An exposed β-strand edge poses a particular chemical problem for a binder. Its backbone offers hydrogen bonds that many sequences could make, so recognition also depends on matching the side chains around it. At this site on a bacterial CinA C-terminal domain-containing protein, those side chains mix acidic, basic and aromatic groups, and a helix runs alongside. The binder is a 67-residue minibinder. All structures and outcomes described here are computed, and none comes from an experiment.

The target sequence is: MSLAEKAYAAFLNAGKTLATAESCTGGLLSSALTKLPGVSDIYLGGVVAYSNLAKERLLGVSPDTIKEKGAVSEEVAAQLATGVREKLSADVGVGITGIAGPSGGTDEKPVGLVYAGFTDGKQHIVREYRFEGTREEIRQATVDAVLTELAQLAKG

The starting binder is: GRRRPATVLLPPIYDADGELVAPAVIVEQTVAEDDPDEPLTPRVRVRVRRTRDGKTTTYESEGEVLN

Computed backbone of the complex, before any changes:
Amino acid sequence: MSLAEKAYAAFLNAGKTLATAESCTGGLLSSALTKLPGVSDIYLGGVVAYSNLAKERLLGVSPDTIKEKGAVSEEVAAQLATGVREKLSADVGVGITGIAGPSGGTDEKPVGLVYAGFTDGKQHIVREYRFEGTREEIRQATVDAVLTELAQLAKG
Amino acid sequence: GRRRPATVLLPPIYDADGELVAPAVIVEQTVAEDDPDEPLTPRVRVRVRRTRDGKTTTYESEGEVLN
Repeated sequence: MSLAEKAYAAFLNAGKTLATAESCTGGLLSSALTKLPGVSDIYLGGVVAYSNLAKERLLGVSPDTIKEKGAVSEEVAAQLATGVREKLSADVGVGITGIAGPSGGTDEKPVGLVYAGFTDGKQHIVREYRFEGTREEIRQATVDAVLTELAQLAKG
Repeated sequence: GRRRPATVLLPPIYDADGELVAPAVIVEQTVAEDDPDEPLTPRVRVRVRRTRDGKTTTYESEGEVLN
């Protein structure tokens, strides 16, 4: 089974729904899920919040948080997850923000830095990944890691 | 330095009670091979920050090359 199929099966078995917010992955997570026939049973939809303005307007990310912590931060990832979960009334929300490169990194926030936030309303989890490789390798590794975590999170 | 594709394992993370905090993840990465006499060590890693019942716990792990 693919990682997307495993996540789908886990959510279906748990009777839980999912909403996704993506920045650096640009819709790759949503695409991996929507390739699956029947995924609408658990997948409510996703938002590609590619700009700071989109994060603020579509998902309620705090402009002050973006100003103080940057768009690539654990705080913004957590707000993306909470925001998309609330907007779509899902059981689980996930939010992704990061630096896929090849440019845009700094010493403190290098290319390959990705945050993924997850929430079910009771707990909040942020994963900070430090990936290497090309832009497409970083984006794909993020999708794979997120799908893997979603499958585990659905189980409870 | 040289760069080559590698299959990298982010190992599972367990808490002190033996419960799974983060599952294992396998990713494909192009990694640096700067010293041929040393084991290839990727710089891929993960940090997990979990907040539950007002308590925040942090966990870390580093990637392992499988090939």

In the starting model, the binder's third strand pairs with the target's edge, with Arg45, Arg47, Arg49 and Thr51 hydrogen bonding through their backbones to target Arg130, Glu128, Val126 and His124, respectively. The binder's second strand and the loop before it lie along the target helix from Glu137 to Gln152. Each trial makes replacements in the parent sequence, meaning the best design so far, and is judged against it.

If the binder takes on V46R/T51R, its engagement with the target will likely be preserved. In the third strand, Arg46 forms a salt bridge with target Glu149 and still meets Tyr129, but it brings a positive charge close to target Arg127. Arg51 loses the backbone bond that threonine made with target His124, and binder Arg50 and Arg52 lose their contacts too. Gains and losses may roughly cancel, and the parent sequence is retained.

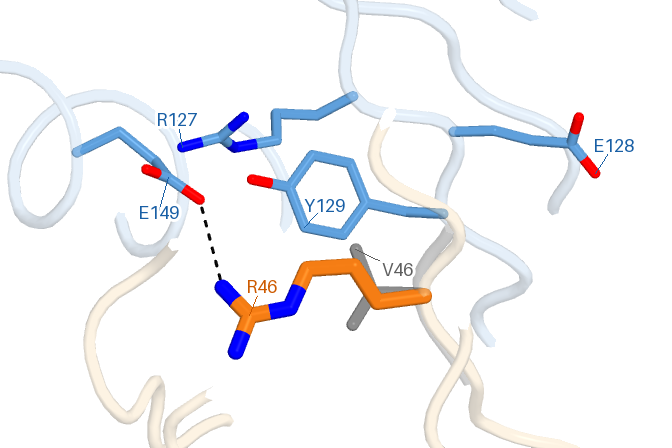
V46R is shown with target Arg127, Glu128, Tyr129 and Glu149, with the old side chain in gray, the new one in orange and target residues in blue. The close-ups each come from a single predicted structure, whose polar contacts are dashed; the description keeps to bonds found in a majority of the models.

As a result of Q29E/A32M, much of the predicted affinity is lost. In the parent's second strand, Gln29 rests against target Phe131 and Glu132 and hydrogen bonds to the Glu132 backbone, while Ala32 only grazes that residue. The variant cannot be placed reliably on the target. Glutamate would exchange a hydrogen bond donor for a negative charge in acidic surroundings, although methionine may share the responsibility.

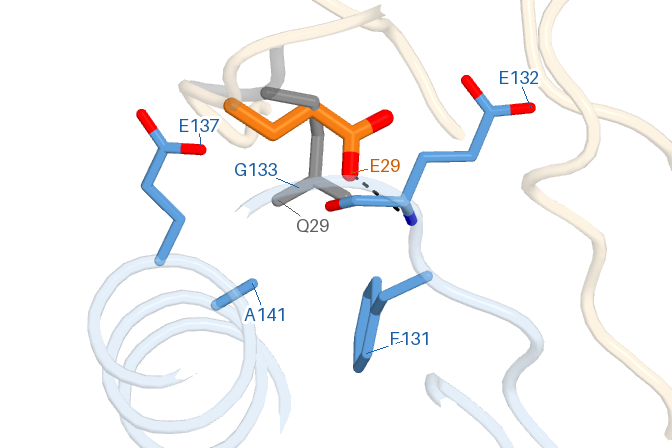
Q29E is shown with target Phe131, Glu132, Gly133, Glu137 and Ala141.

Introduced into this binder, L20Y/V44A is a major setback for predicted binding. Both positions lie in loops, with Leu20 against target Gln152 and Val44 against target Phe131 and Glu132. One replacement adds bulk and the other removes it, but with no dependable model of the complex, this trial cannot separate their effects.

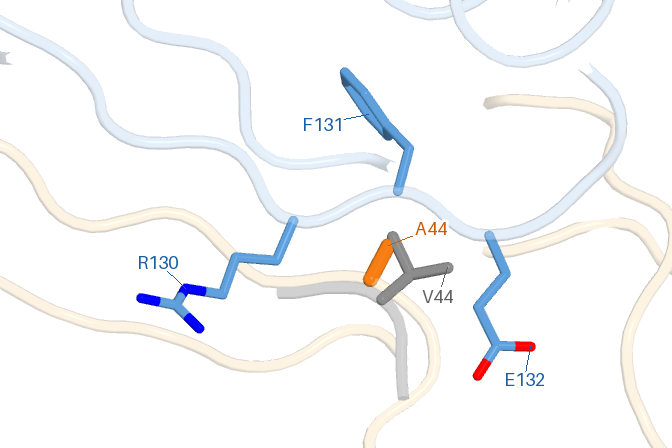
V44A is shown with target Arg130, Phe131 and Glu132.

In the presence of R49W, modelled binding appears diminished. Tryptophan keeps the third strand's backbone bond to target Val126 and lies against Val126 and Glu74, but it cannot reproduce arginine's salt bridge to Glu74. Elsewhere, binder Thr30 loses its backbone bond to target Glu137, and binder Val31 parts from Glu132. The added surface contact seems a poor exchange for the charge pair.

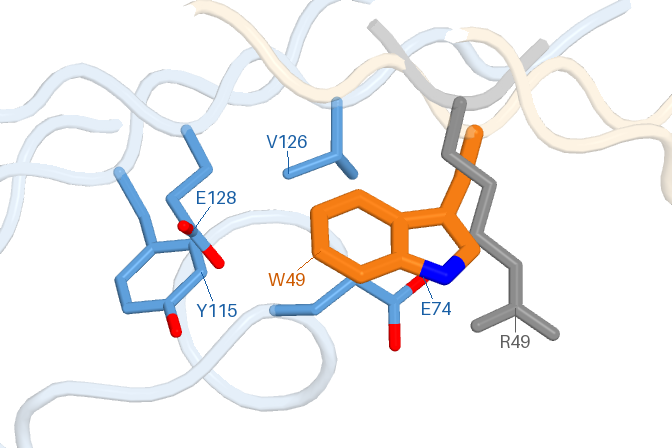
R49W is shown with target Glu74, Tyr115, Val126 and Glu128.

The V44A variant's predicted affinity decreases. Whereas valine sits against target Phe131 and Glu132, alanine only brushes Arg130 and Glu132, which suggests that the branched side chain fills useful space beside the aromatic ring. The decline is smaller than with L20Y/V44A, so Tyr20 probably added to that earlier loss.

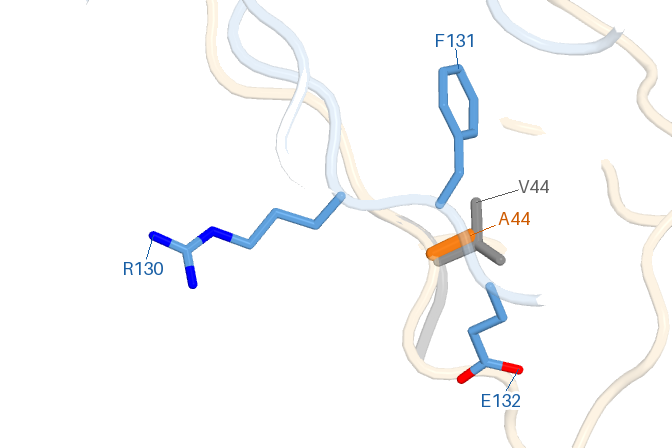
V44A is shown beside target Arg130, Phe131 and Glu132.

If the binder takes on Q29R, its engagement with the target will likely be severely impaired. A positive charge might seem suited to the neighborhood of target Glu132 and Glu137, yet no credible bound arrangement emerges. Glutamine's fit against Phe131 and its bond to the Glu132 backbone may require a neutral amide of just that reach.

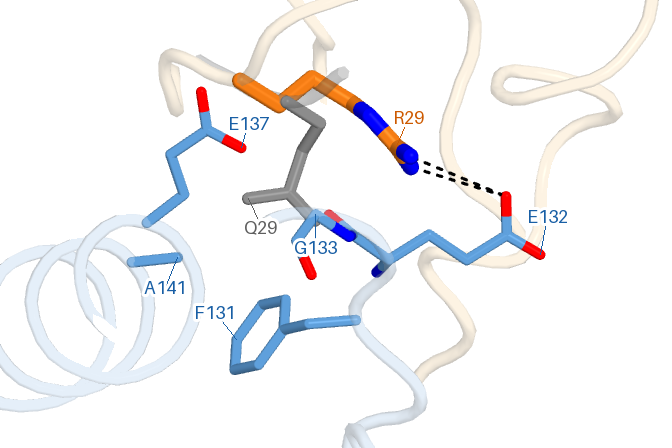
Q29R is shown with target Phe131, Glu132, Gly133, Glu137 and Ala141.

As a result of L10S/R47N, predicted affinity falls sharply, and the binder's position becomes uncertain. In the parent, Leu10 of the first strand covers target Tyr129, while Arg47 meets target Glu128 through its backbone and a salt bridge. Serine offers little nonpolar surface and asparagine has no charge, so either could account for the loss.

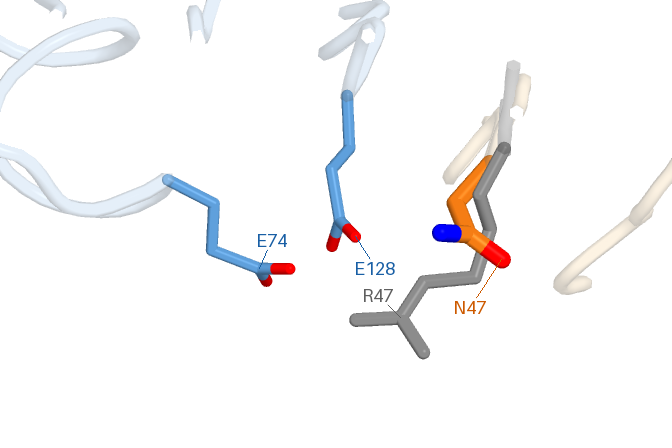
R47N is shown with target Glu74 and Glu128.

Introduced into this binder, I26V is an improvement for predicted binding. Neither isoleucine nor valine makes persistent contact with the target from this second-strand position, so its own contacts do not explain the gain. The smaller side chain might help the strand settle within the binder's fold. I26V is carried into the parent sequence.

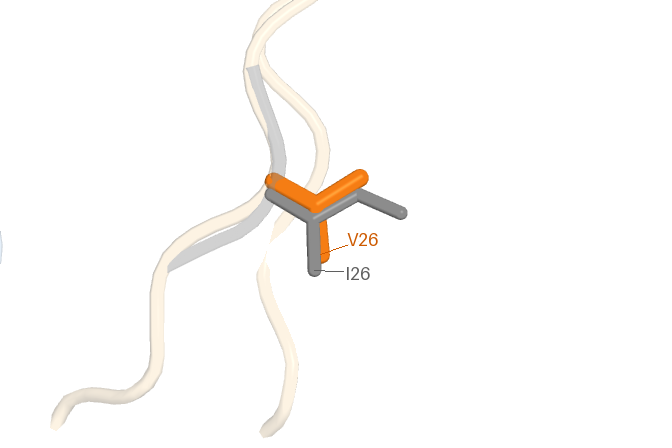
I26V is shown with no target residue near enough to be drawn.

In the presence of Q29Y/R50D, modelled binding appears greatly diminished, with no well-defined complex. Gln29 in the parent now hydrogen bonds to the backbones of both target Glu132 and Glu137, an arrangement that a bulky ring is unlikely to reproduce. In the third strand, aspartate shortens and reverses the charge of a side chain that lay against target Ile125. Either replacement could be responsible.

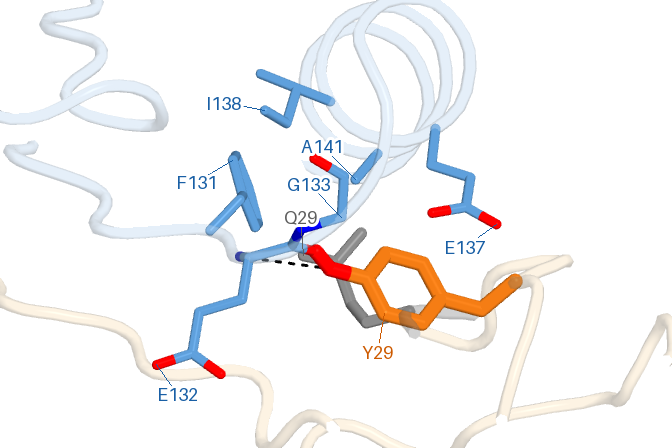
Q29Y is shown with target Phe131, Glu132, Gly133, Glu137, Ile138 and Ala141.

The Q29E/A32L variant's predicted affinity drops steeply, and its placement is again unresolved. The replacements affect Gln29's amide and Ala32, whose backbone in this parent bonds to target Glu132. Glutamate at position 29 has now fared badly with two different partners. It is the likelier cause, although both partners also enlarge position 32.

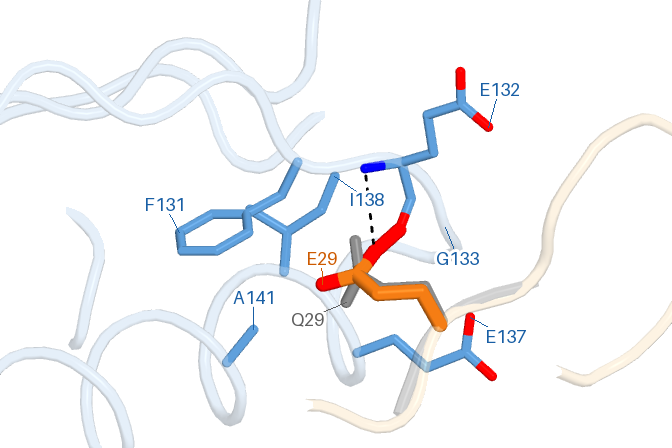
Q29E is shown with target Phe131, Glu132, Gly133, Glu137, Ile138 and Ala141.

If the binder takes on R49L, its engagement with the target will likely be greatly weakened. Leucine preserves the backbone bond to target Val126 and touches Glu74, but the salt bridge disappears, as do the contacts of binder Val31 and Arg43 with target Glu132. Together with the tryptophan result, this suggests that position 49 needs a positive charge to answer Glu74.

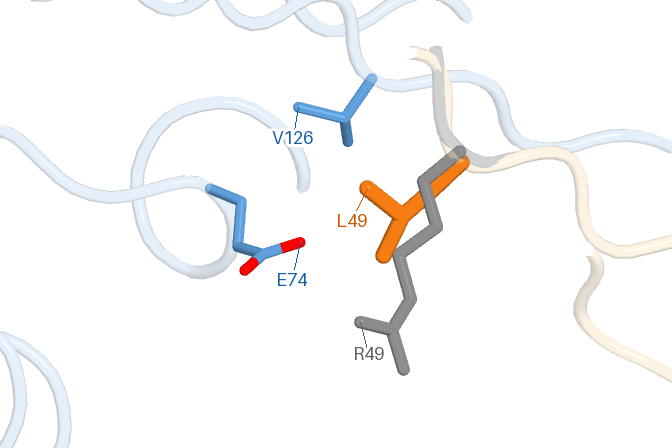
R49L is shown with target Glu74 and Val126.

As a result of R3S/V21Y, a large part of the predicted affinity is lost. In the parent, Arg3 of the first strand only skims target Glu132 and Gly133, and Val21, in a loop, bonds through its backbone to target Arg127. The variant has no trustworthy bound structure, and these modest contacts do not explain so large an effect.

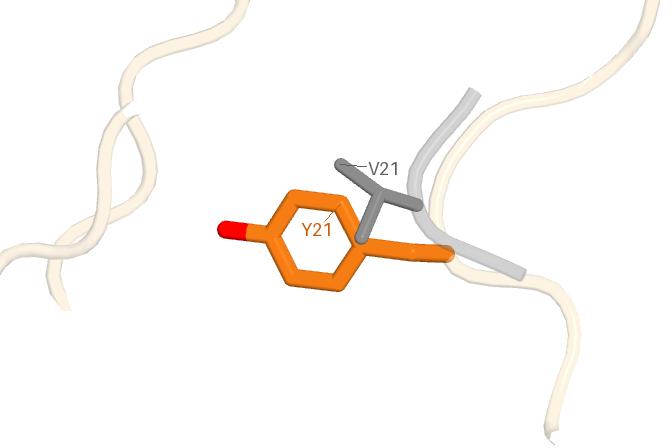
V21Y is shown with no target residue close enough to be drawn.

Introduced into this binder, E28K/A32P is a gain for predicted binding. Both positions are in the second strand. Lys28, like the glutamate before it, hardly reaches target Glu137, and Pro32 gives up alanine's backbone bond to Glu132. However, binder Arg3 gains a bond to the Glu132 backbone, while Gln29 shifts its side-chain contact from Glu132 to Gly133 and bonds to that residue's backbone. Reduced charge repulsion or a stiffer binder backbone could underlie the gain, and both replacements join the parent sequence.

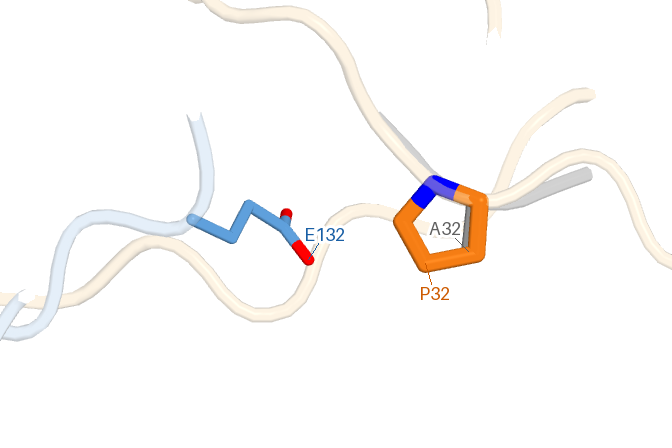
A32P is shown with target Glu132.

In the presence of R3K/R47D, modelled binding appears much reduced, and the complex is poorly determined. Lysine keeps the charge at position 3 but may not reproduce arginine's new bond to the target Glu132 backbone. Aspartate at position 47 would set a negative charge opposite target Glu128, a plausible source of repulsion that this pair does not isolate.

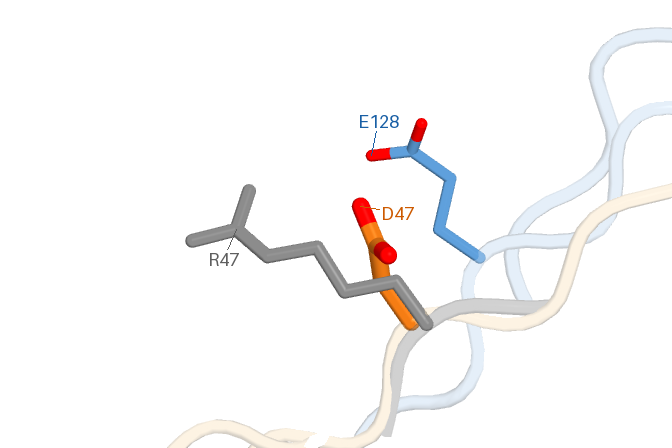
R47D is shown with target Glu128.

The L10P/A24S variant's predicted affinity decreases greatly, leaving no convincing bound model. Proline removes the leucine that covers target Tyr129 and may distort the binder's first strand. Ala24, in a loop, has only glancing contact with target Thr148, which makes position 10 the more natural suspect without establishing it.

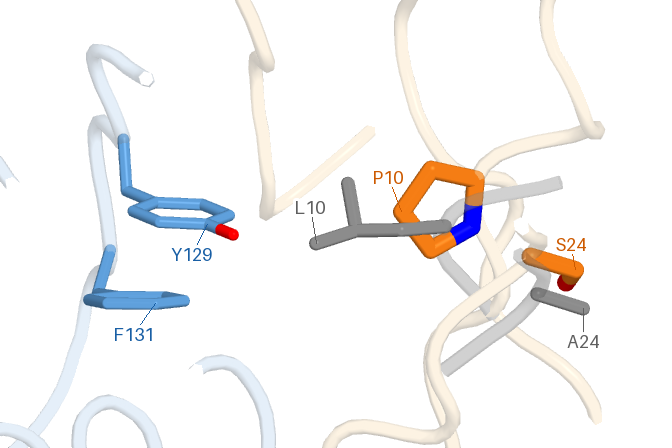
L10P and A24S are shown with target Tyr129 and Phe131.

If the binder takes on K28T/V46T, its engagement with the target will likely be strongly impaired. Thr28 remains at the fringe of target Glu137. Thr46 keeps valine's contact with Tyr129 and adds hydrogen bonds to Arg127 and the Glu128 backbone, while binder Arg47 gains a salt bridge to target Glu74. Against this, binder Arg3, Val21 and Gln29 lose their bonds to target Glu132, Arg127 and Gly133, respectively. New polar contacts apparently fail to offset disruption elsewhere, whichever replacement causes it.

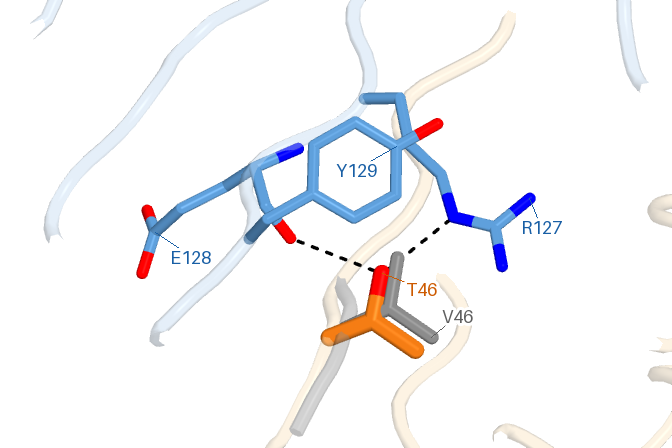
V46T is shown with target Arg127, Glu128 and Tyr129.

As a result of A16E/P42V, predicted affinity is gained. Both are loop positions: residue 16 has no lasting target contact before or after, and residue 42 stays at the margin of target Glu132. Binder Arg47 acquires the salt bridge to target Glu74, this time without losses elsewhere. The benefit is probably indirect and cannot be assigned to either replacement, and both are carried forward.

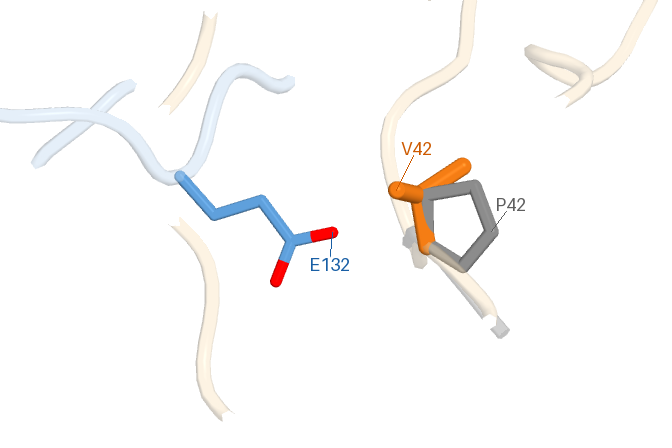
P42V is shown with target Glu132.

Introduced into this binder, P23L is a severe setback for predicted binding. Pro23, in the loop before the second strand, nestles against Thr148 and Gln152 on the target helix. With leucine, the binder no longer docks in a reliable way, perhaps because the compact ring both fits the helix surface and holds the loop in shape.

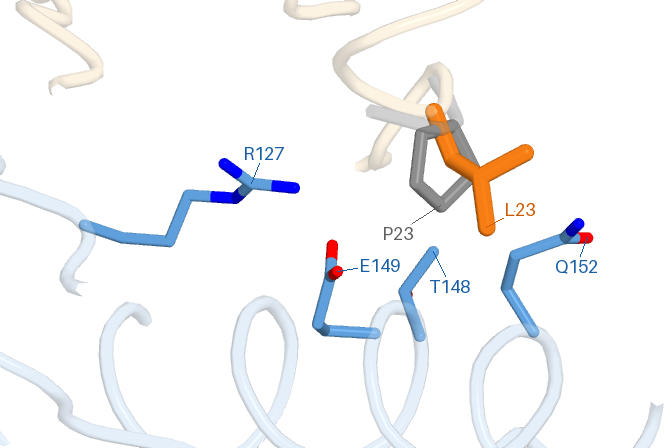
P23L is shown with target Arg127, Thr148, Glu149 and Gln152.

The best design combines A16E/I26V/E28K/A32P/P42V. It is predicted to bind far better than the starting binder, and its interface is modelled with confidence.

Its sequence is: GRRRPATVLLPPIYDEDGELVAPAVVVKQTVPEDDPDEPLTVRVRVRVRRTRDGKTTTYESEGEVLN

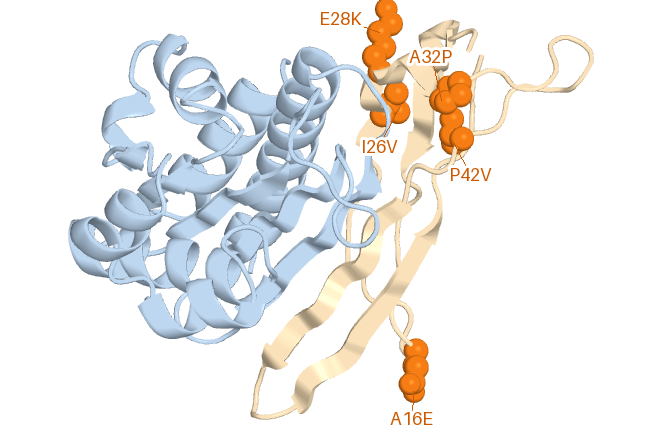
The whole final complex is shown with the target in pale blue, the binder in pale orange and the side chains that differ from the start as orange spheres.

The predictions favor a binder that pairs a strand with the target edge from His124 to Arg130 and presents positive side chains to Glu74 and Glu128. Single replacements support arginine at binder position 49, a neutral glutamine amide at 29 for the backbone around target Glu132, valine at 44 against Phe131, and proline at 23 against the helix. Paired replacements suggest, less firmly, keeping Arg47 and the nonpolar Leu10 over target Tyr129. Binder Val25 and Val27 also cover the helix, although neither is varied.

The predictions disfavor nonpolar substitutes for Arg49, a shorter side chain at 44 and leucine at 23, and they probably disfavor charge or bulk at 29 and an acid at 47. Every computed gain comes from positions with little or no side-chain contact, so the approach they favor is to preserve the central contacts and adjust the residues around them.